Substitutions in an antibody Fv designed against FlgN

The target is the flagella synthesis protein FlgN from Enterobacteriaceae.

Target sequence: MTRLSEILDQMTAVLNDLKTVMDAEQQQLSVGQINGSQLQRITEEKSSLLATLDYLEQQRRLEQKRAAQRKR

Starting Fv, with VH and VL each numbered sequentially: VH: EVQLQQSGPELVKPGASVKISCKTSGYTSTDSNFYWVKQSLGKSLEWIGGNNPLLDRTTYKQFFKGKATLTVDKSSSTAYMELRSLTSEDSAVYYCARDNIDAGIPMAFWGQGTSVTVSS VL: DIVMTQSQKFMSTSVGDRVSVTCKSSQNVLNNLAWYQQKPGQSPKALIYSASNRASGVPDHFTGSGSGTDFTLTISNVQSADLAEYFCQQSLYLPSTFGGGTKLEIK

In silico complex, binder last:
């Protein structure tokens, strides 16, 4: 239970960071002069955050299985 | 007991490819992730990427995209890492690792390491 | 990428002493922090996960503490077998990153 809540807190933190990066991406795309290297860094950060969420989802599923086994 | 057995050392020429295997023996869940780590002489550990068999996903550190290809044969509990277009900067010891999902311990099991030496 | 900094590359101590190995992350990683021990010629071995939980079979003289950005591995009553290099790792944000390592020498 404590481990599962830790994973969910971590997912929330990463989702908040992802929202910040997506807001920055939207702002960069609305300027008249797009900075290609800055947009590339934002895109790489977004991809990294999405990969982190995939990893945390796996940990969440496995921890739910372990928690169910411990209750039995 | 759970053991990760890696394939043996590789001495290769620049431009070649090498494929390293990591076989799990003993008890572990088929859902447990495989990870790969590089350790160059006198340097720290560098995370390369991993296979997530539960979600059927493969994740790479950006630097290793195009350099490394990570695959899993679930039926044999064996992971593979192929390194392509080798240069002297690829010379390192490469480790595989796996989670202990029964105990909830990340990267609890480590292979013995595979030395890759790239020389002309 | 999150930079994990172990400010002391080398530490020297004596059997029976207490040492603290520090690790600082460039961003908040909550409690997603692991410690590994690598003895000369060996693979890394998991010591601590989730900042303070000991891995299976790890002696209780290894203690992990901290959260957020500042973490400590404390080795109390140091033994000669504790001669190793110690690495921290965060896995909250991919790519996962390791500290530069701290080599513990035992007199």

All structures and effects on binding described here are computed predictions, not laboratory measurements.

Should the starting design carry VH Leu55Trp and VH Ile101Val, its affinity is predicted to rise. The starting Fv cannot be placed reliably on FlgN, whereas the variant sets Trp55, in CDR-H2, against target Asp54, Glu57, Gln58 and Arg61, and Val101, in CDR-H3, against target Leu62. The broad indole plausibly covers the aliphatic parts of those polar side chains, although neither substitution is tested alone. This variant becomes the template, the best design so far, on which further substitutions are made.

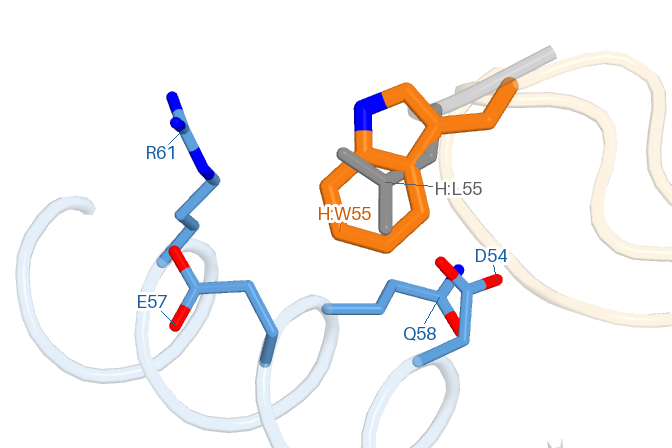
VH Leu55Trp, with the old side chain in gray, the new one in orange, and target Asp54, Glu57, Gln58 and Arg61 in blue. Only one of the repeated predictions is pictured each time, with dashes for its possible hydrogen bonds; the text goes by what most predictions agree on, which may be fewer bonds.

When VH Asn33His is introduced into the template, predicted binding improves. In CDR-H1, Asn33 hydrogen bonds to target Gln58; histidine keeps that bond and also packs against target Tyr55 and Gln58, suggesting that a polar ring suits this site. VH Tyr35 and VL Leu94 gain contacts with target Tyr55, VH Trp55 trades target Asp54 and Glu57 for Leu62, and the VH Asp31 backbone loses its bond to target Gln58. His33 is carried forward.

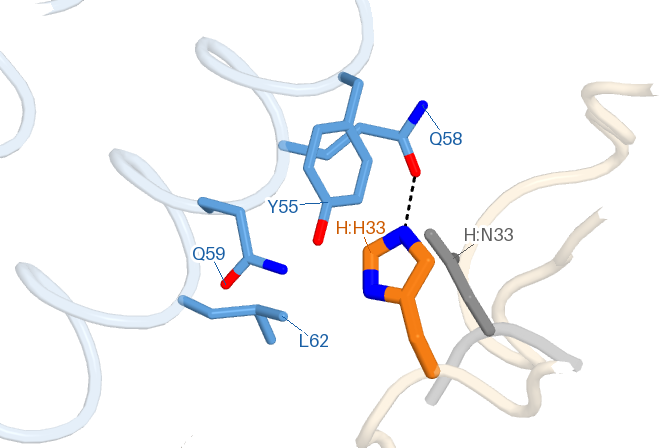
VH Asn33His beside target Tyr55, Gln58, Gln59 and Leu62.

Computed against the template, VH Ser29Asn with VH Asp99Thr is strongly negative for binding. Ser29, in CDR-H1, has no lasting target contact, while Asp99, in CDR-H3, hydrogen bonds to target Gln59. The variant has no reliable binding mode. Loss of the carboxylate may contribute, but either substitution could be responsible, and neither is kept.

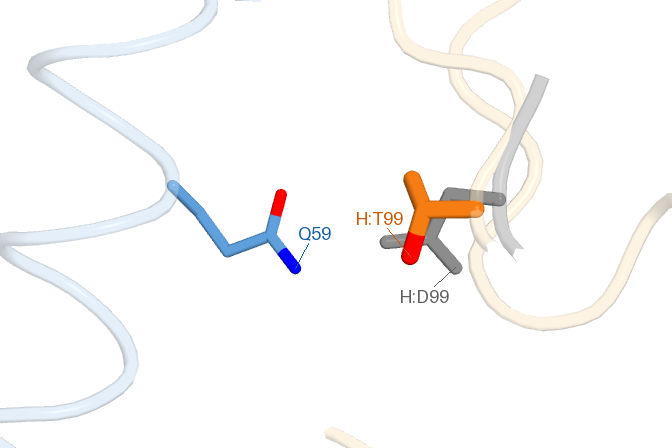
VH Asp99Thr near target Gln59, with the variant laid onto the template's pose.

The pairing of VH Trp55Leu with VL Leu94Ile is of interest because it impairs modelled binding. Leu55 still meets target Gln58 and Arg61 but not Leu62, which VH Leu54 now contacts instead. In CDR-L3, Ile94 preserves the backbone hydrogen bonds to target Ser48 and Thr52 and the packing against target Thr52 and Tyr55, and adds Ala51. The missing indole is a plausible cause, though not an isolated one, and the template stands.

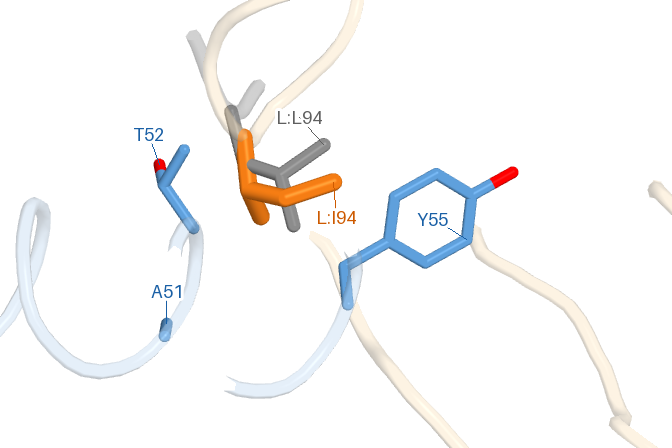
VL Leu94Ile beside target Ala51, Thr52 and Tyr55.

Should the Fv carry VH Asn52Leu and VL Leu94Tyr, its affinity is expected to fall sharply. Asn52, in CDR-H2, only grazes target Gln58 and Leu62, whereas Leu52 lies against target Asp54 in a different binding pose. Tyr94 still contacts target Thr52 and Tyr55, but the backbone hydrogen bonds are gone. One or both side chains may fit the earlier arrangement poorly, and both are dropped.

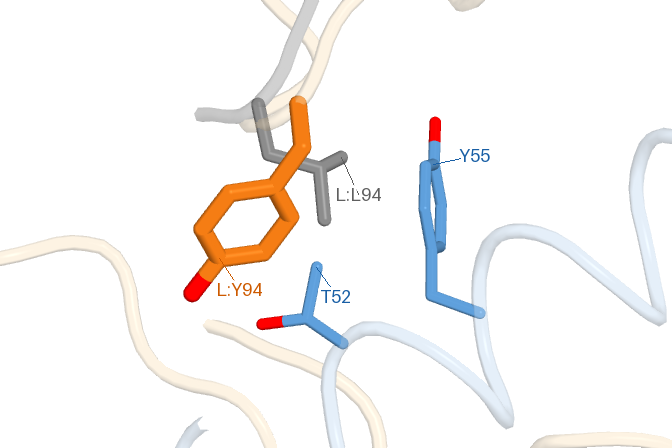
VL Leu94Tyr beside target Thr52 and Tyr55, with the template laid onto the variant's pose.

When VH Asn52Thr is introduced alone, predicted binding weakens. Threonine rests against target Gln58, which asparagine only brushes, but VH Trp55 loses target Leu62. The branched side chain may gain its contact at the expense of a more useful one in the same loop. Asn52 stays.

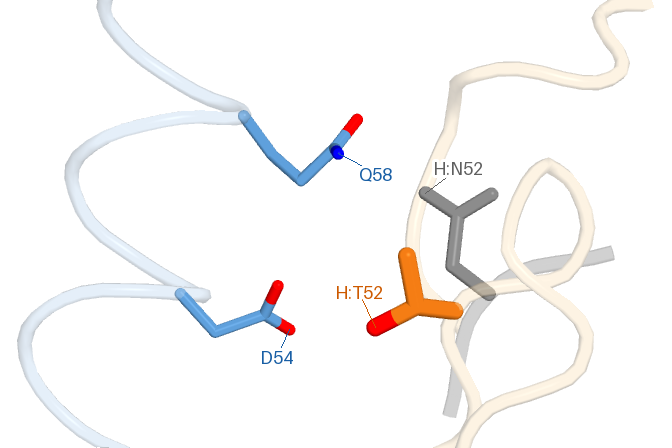
VH Asn52Thr near target Asp54 and Gln58, with the template laid onto the variant's pose.

Relative to the template, the computed effect of VH Ser29Asp on binding is strongly negative. Neither residue holds a steady contact with FlgN, yet the pose shifts. The contacts do not explain this result; an effect of the new charge on the shape of CDR-H1 is one possibility. Ser29 is retained.

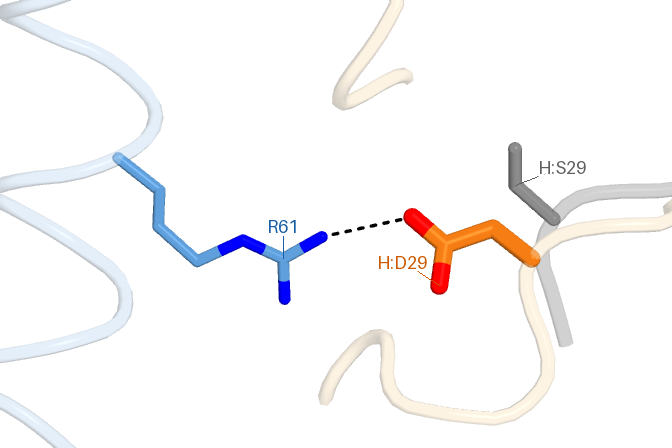
VH Ser29Asp and target Arg61, with the template laid onto the variant's pose.

VH Asp99Leu with VL Tyr93Asn merits attention because it severely impairs predicted binding. In the template, Asp99 bonds to target Gln59, while Tyr93, in CDR-L3, lies against target Val14, Asp17 and Leu49 and hydrogen bonds to Asp17. The variant cannot be positioned with confidence. A leucine side chain cannot hydrogen bond and asparagine lacks the ring's surface, so either loss could matter. The template is unchanged.

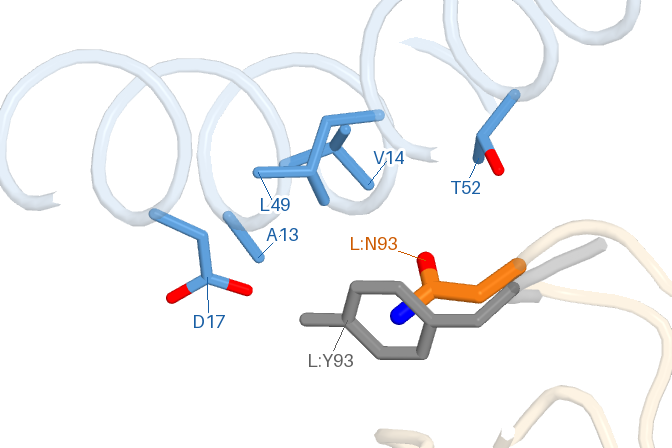
VL Tyr93Asn laid onto the template's pose, near target Ala13, Val14, Asp17, Leu49 and Thr52.

Should the Fv carry VL Asn32Met and VL Leu94Phe, its predicted affinity drops steeply. Asn32, in CDR-L1, both packs against and hydrogen bonds to target Gln10, and Leu94 holds its backbone close to target Ser48 and Thr52. No dependable pose emerges for the variant. Methionine gives up the amide and phenylalanine may crowd the target helix, but the effects cannot be separated. Neither is adopted.

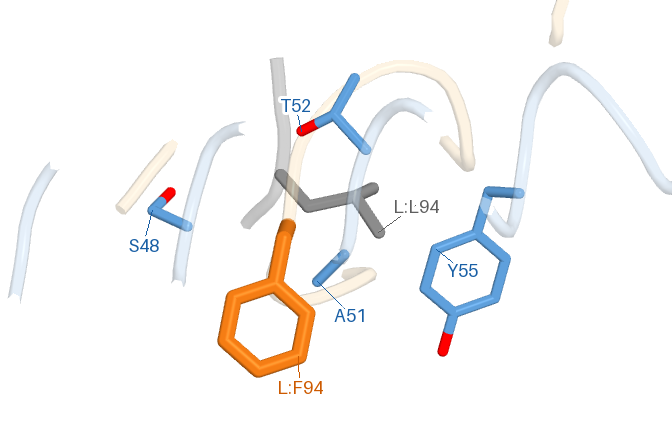
VL Leu94Phe with target Ser48, Ala51, Thr52 and Tyr55.

When VH Tyr35Ile and VL Leu92Gly are introduced together, modelled binding improves. Tyr35, in CDR-H1, packs against and hydrogen bonds to target Tyr55, which Ile35 scarcely reaches. In CDR-L3, the packing of Leu92 against target Gln10 and Val14 gives way to a hydrogen bond from the Gly92 backbone to Gln10. VL Leu30 gains target Asp9 and VL Leu94 gains target Ala51, suggesting that reduced bulk lets the VL loops settle closer. Both substitutions enter the template.

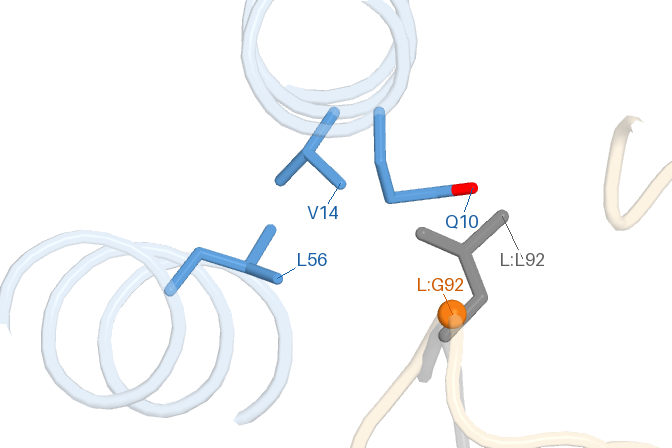
VL Leu92Gly beside target Gln10, Val14 and Leu56.

Computed against this template, VH His33Asn with VH Trp55Tyr is negative for binding. His33 hydrogen bonds to target Gln58 and Gln59, whereas Asn33 makes only glancing contacts. Tyr55 of VH keeps target Arg61 but loses Gln58 and Leu62, and VH Arg57 no longer packs against target Asp54. New contact between VH Val101 and target Leu62 apparently cannot compensate for the smaller side chains, and the variant is set aside.

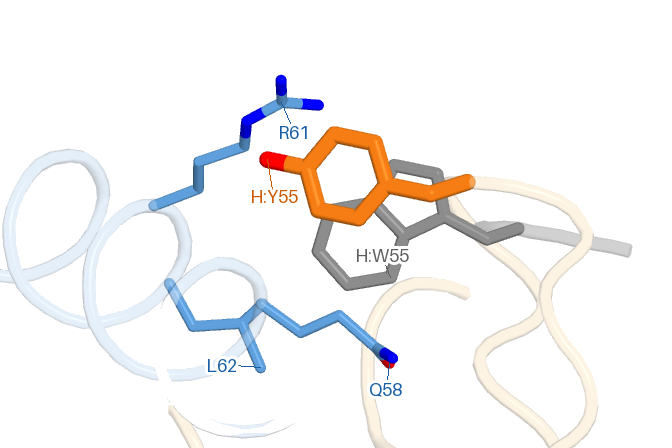
VH Trp55Tyr beside target Gln58, Arg61 and Leu62.

The reversion VL Gly92Leu is informative because it weakens predicted binding. Leucine replaces the backbone hydrogen bond to target Gln10 with side-chain packing, and VL Leu30 loses target Asp9. This isolates a benefit of glycine, probably a closer approach to the helix, while the contribution of VH Ile35 remains unresolved. Gly92 stays.

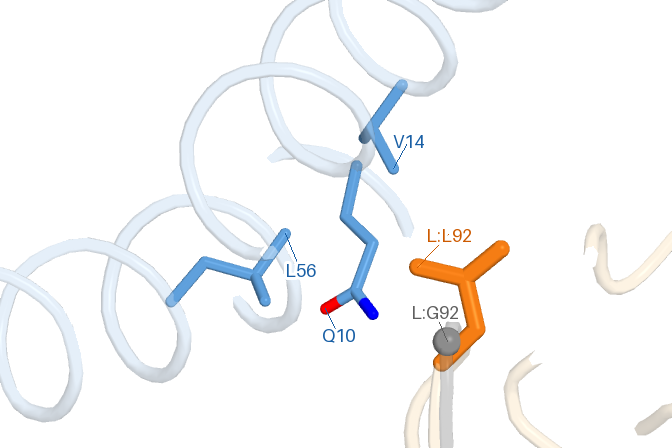
VL Gly92Leu beside target Gln10, Val14 and Leu56.

Should the Fv carry VL Leu94Thr, its affinity is predicted to fall greatly. Leu94 combines backbone bonds to target Ser48 and Thr52 with packing against target Ala51, Thr52 and Tyr55, and with threonine the complex is no longer well defined. A shorter, more polar side chain probably cannot supply the packing that steadies those bonds. Leu94 is retained.

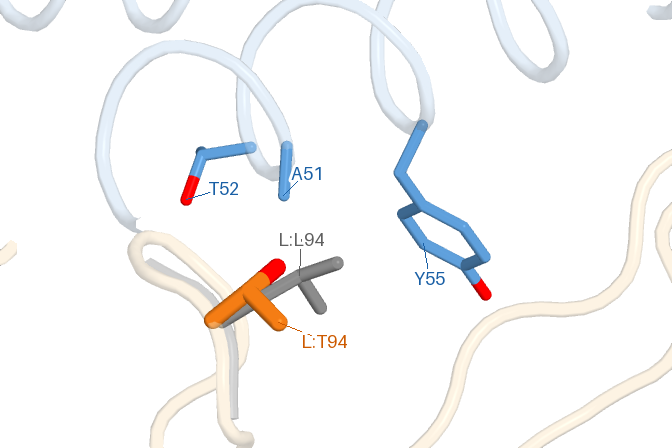
VL Leu94Thr laid onto the template's pose, near target Ala51, Thr52 and Tyr55.

When VH Thr30Asp and VH Asn52Thr are introduced, computed binding weakens. Position 30, in CDR-H1, has no persistent target contact with either residue. Asn52 only skims target Leu62, and Thr52 forms a hydrogen bond to target Gln58, but VH His33 loses both its bond and its packing there. Threonine again seems to gain at a neighbour's expense, although Asp30 may also contribute. Neither is kept.

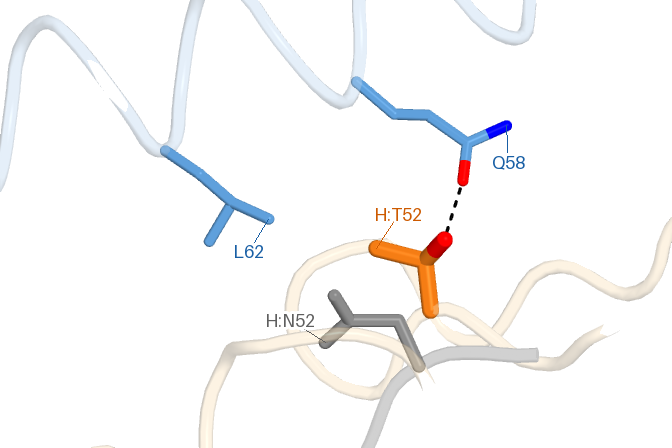
VH Asn52Thr beside target Gln58 and Leu62.

Compared with the template, VL Leu30Ala is strongly negative for predicted binding. Leu30, in CDR-L1, lies across target Asp9 and Gln10, and the alanine variant finds no reliable placement. A methyl group is presumably too short to cover these residues, which offer useful packing surface despite their polar tips. The template keeps Leu30.

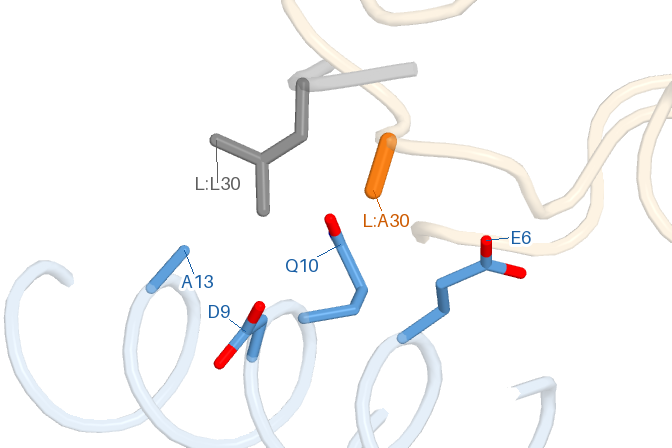
VL Leu30Ala with target Glu6, Asp9, Gln10 and Ala13.

VH Asp31Trp is notable because it greatly impairs modelled binding. Asp31, in CDR-H1, forms a salt bridge with target Lys65, while the variant's pose is too uncertain to assign contacts. Loss of the charge pair, the bulk of the indole, or both may be responsible. Asp31 remains.

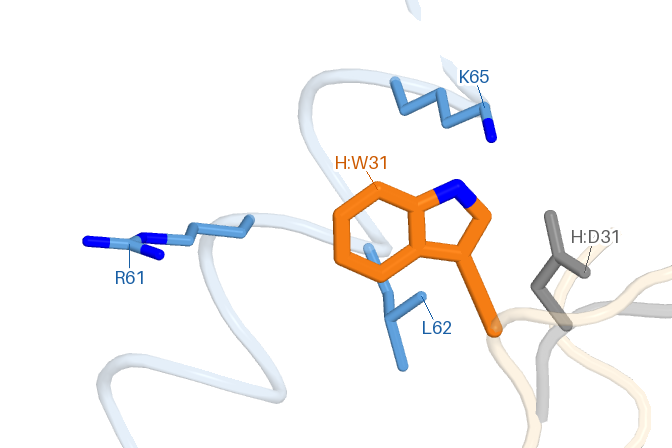
VH Asp31Trp laid onto the template's pose, near target Arg61, Leu62 and Lys65.

Should the Fv carry VH Asn52Val and VL Leu94Asn, its expected affinity falls sharply. Asn52 has only marginal contact with target Leu62, whereas Leu94 sits against target Ala51, Thr52 and Tyr55; the variant yields no trustworthy pose. The result resembles that of polar threonine at VL position 94, but valine may share responsibility. Both substitutions are discarded.

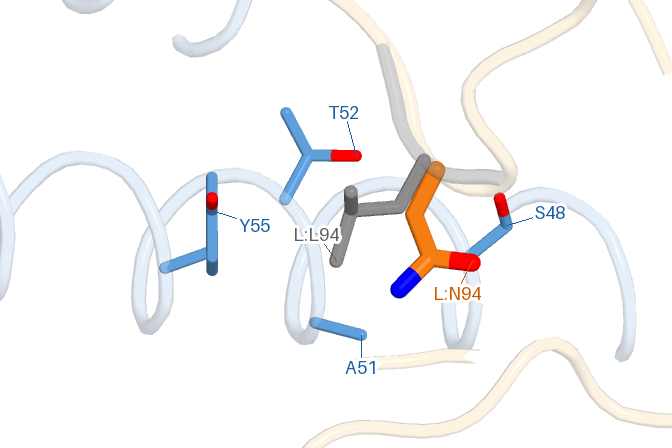
VL Leu94Asn laid onto the template's pose, near target Ser48, Ala51, Thr52 and Tyr55.

When VH Ile35Leu and VL Leu30Ile are introduced, predicted binding weakens. Ile30 covers target Asp9 and Gln10 as leucine does, while Leu35 loses the faint contact with target Tyr55. Elsewhere, VH His33 loses its bond to target Gln59 and VH Arg57 its packing against target Asp54. Altered branching thus appears to disturb other contacts, though which substitution does so is unknown. The template stands.

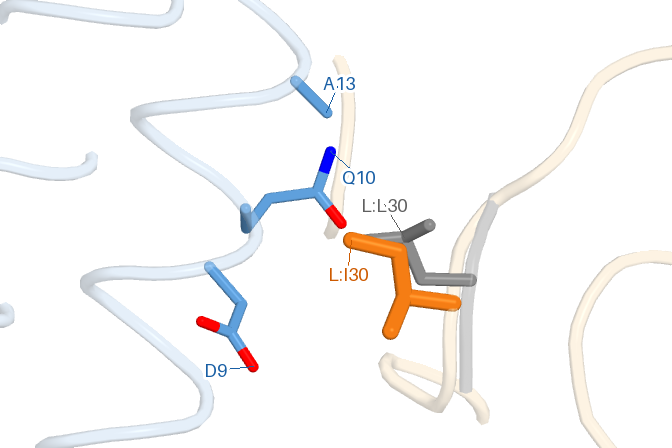
VL Leu30Ile beside target Asp9, Gln10 and Ala13.

The best design overall carries VH Asn33His, Tyr35Ile, Leu55Trp and Ile101Val, together with VL Leu92Gly. It is predicted to bind far better than the starting Fv, with moderate confidence in the modelled interface.

Final Fv: VH: EVQLQQSGPELVKPGASVKISCKTSGYTSTDSHFIWVKQSLGKSLEWIGGNNPLWDRTTYKQFFKGKATLTVDKSSSTAYMELRSLTSEDSAVYYCARDNVDAGIPMAFWGQGTSVTVSS VL: DIVMTQSQKFMSTSVGDRVSVTCKSSQNVLNNLAWYQQKPGQSPKALIYSASNRASGVPDHFTGSGSGTDFTLTISNVQSADLAEYFCQQSGYLPSTFGGGTKLEIK

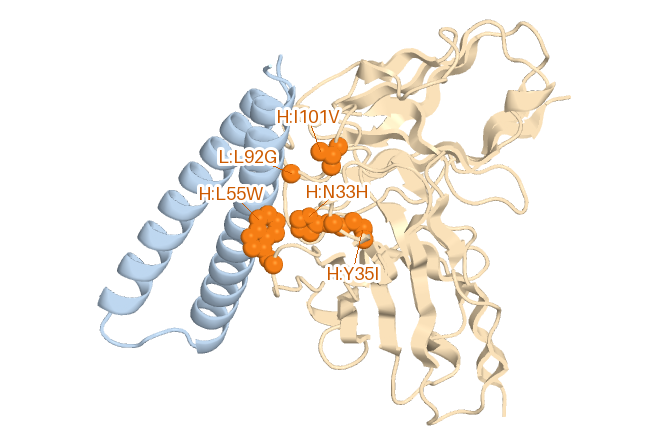
The final complex, with FlgN in pale blue, the Fv in pale orange and the side chains that differ from the start as orange spheres.

On the VH side, the predictions favor rings against the FlgN helix: histidine at position 33 to pack against target Tyr55 and bond to Gln58 and Gln59, and tryptophan at position 55 to span target Gln58, Arg61 and Leu62. Complementary charges flank them, with VH Asp31 paired to target Lys65 and VH Arg57 to target Asp54. The backbones of VH Val101 and Asp102 bond to target Arg66 and Arg70, respectively.

On the VL side, they favor leucine at position 30 over target Asp9 and Gln10, glycine at 92 for a backbone bond to target Gln10, and leucine at 94 against target Ala51, Thr52 and Tyr55. VL Tyr93 supplies aromatic packing and a bond to target Asp17, while small polar residues provide further hydrogen bonds: VL Asn31 and Ser50 to target Glu6, and VL Asn32 to target Gln10.

The predictions disfavor truncating VL Leu30, placing a short polar residue at VL position 94, replacing VH Asp31 with a bulky aromatic, and introducing aspartate at VH position 29 or threonine at VH position 52. Aromatics at VL position 94 and replacements of VH Asp99 also warrant caution, although these appear only alongside other substitutions.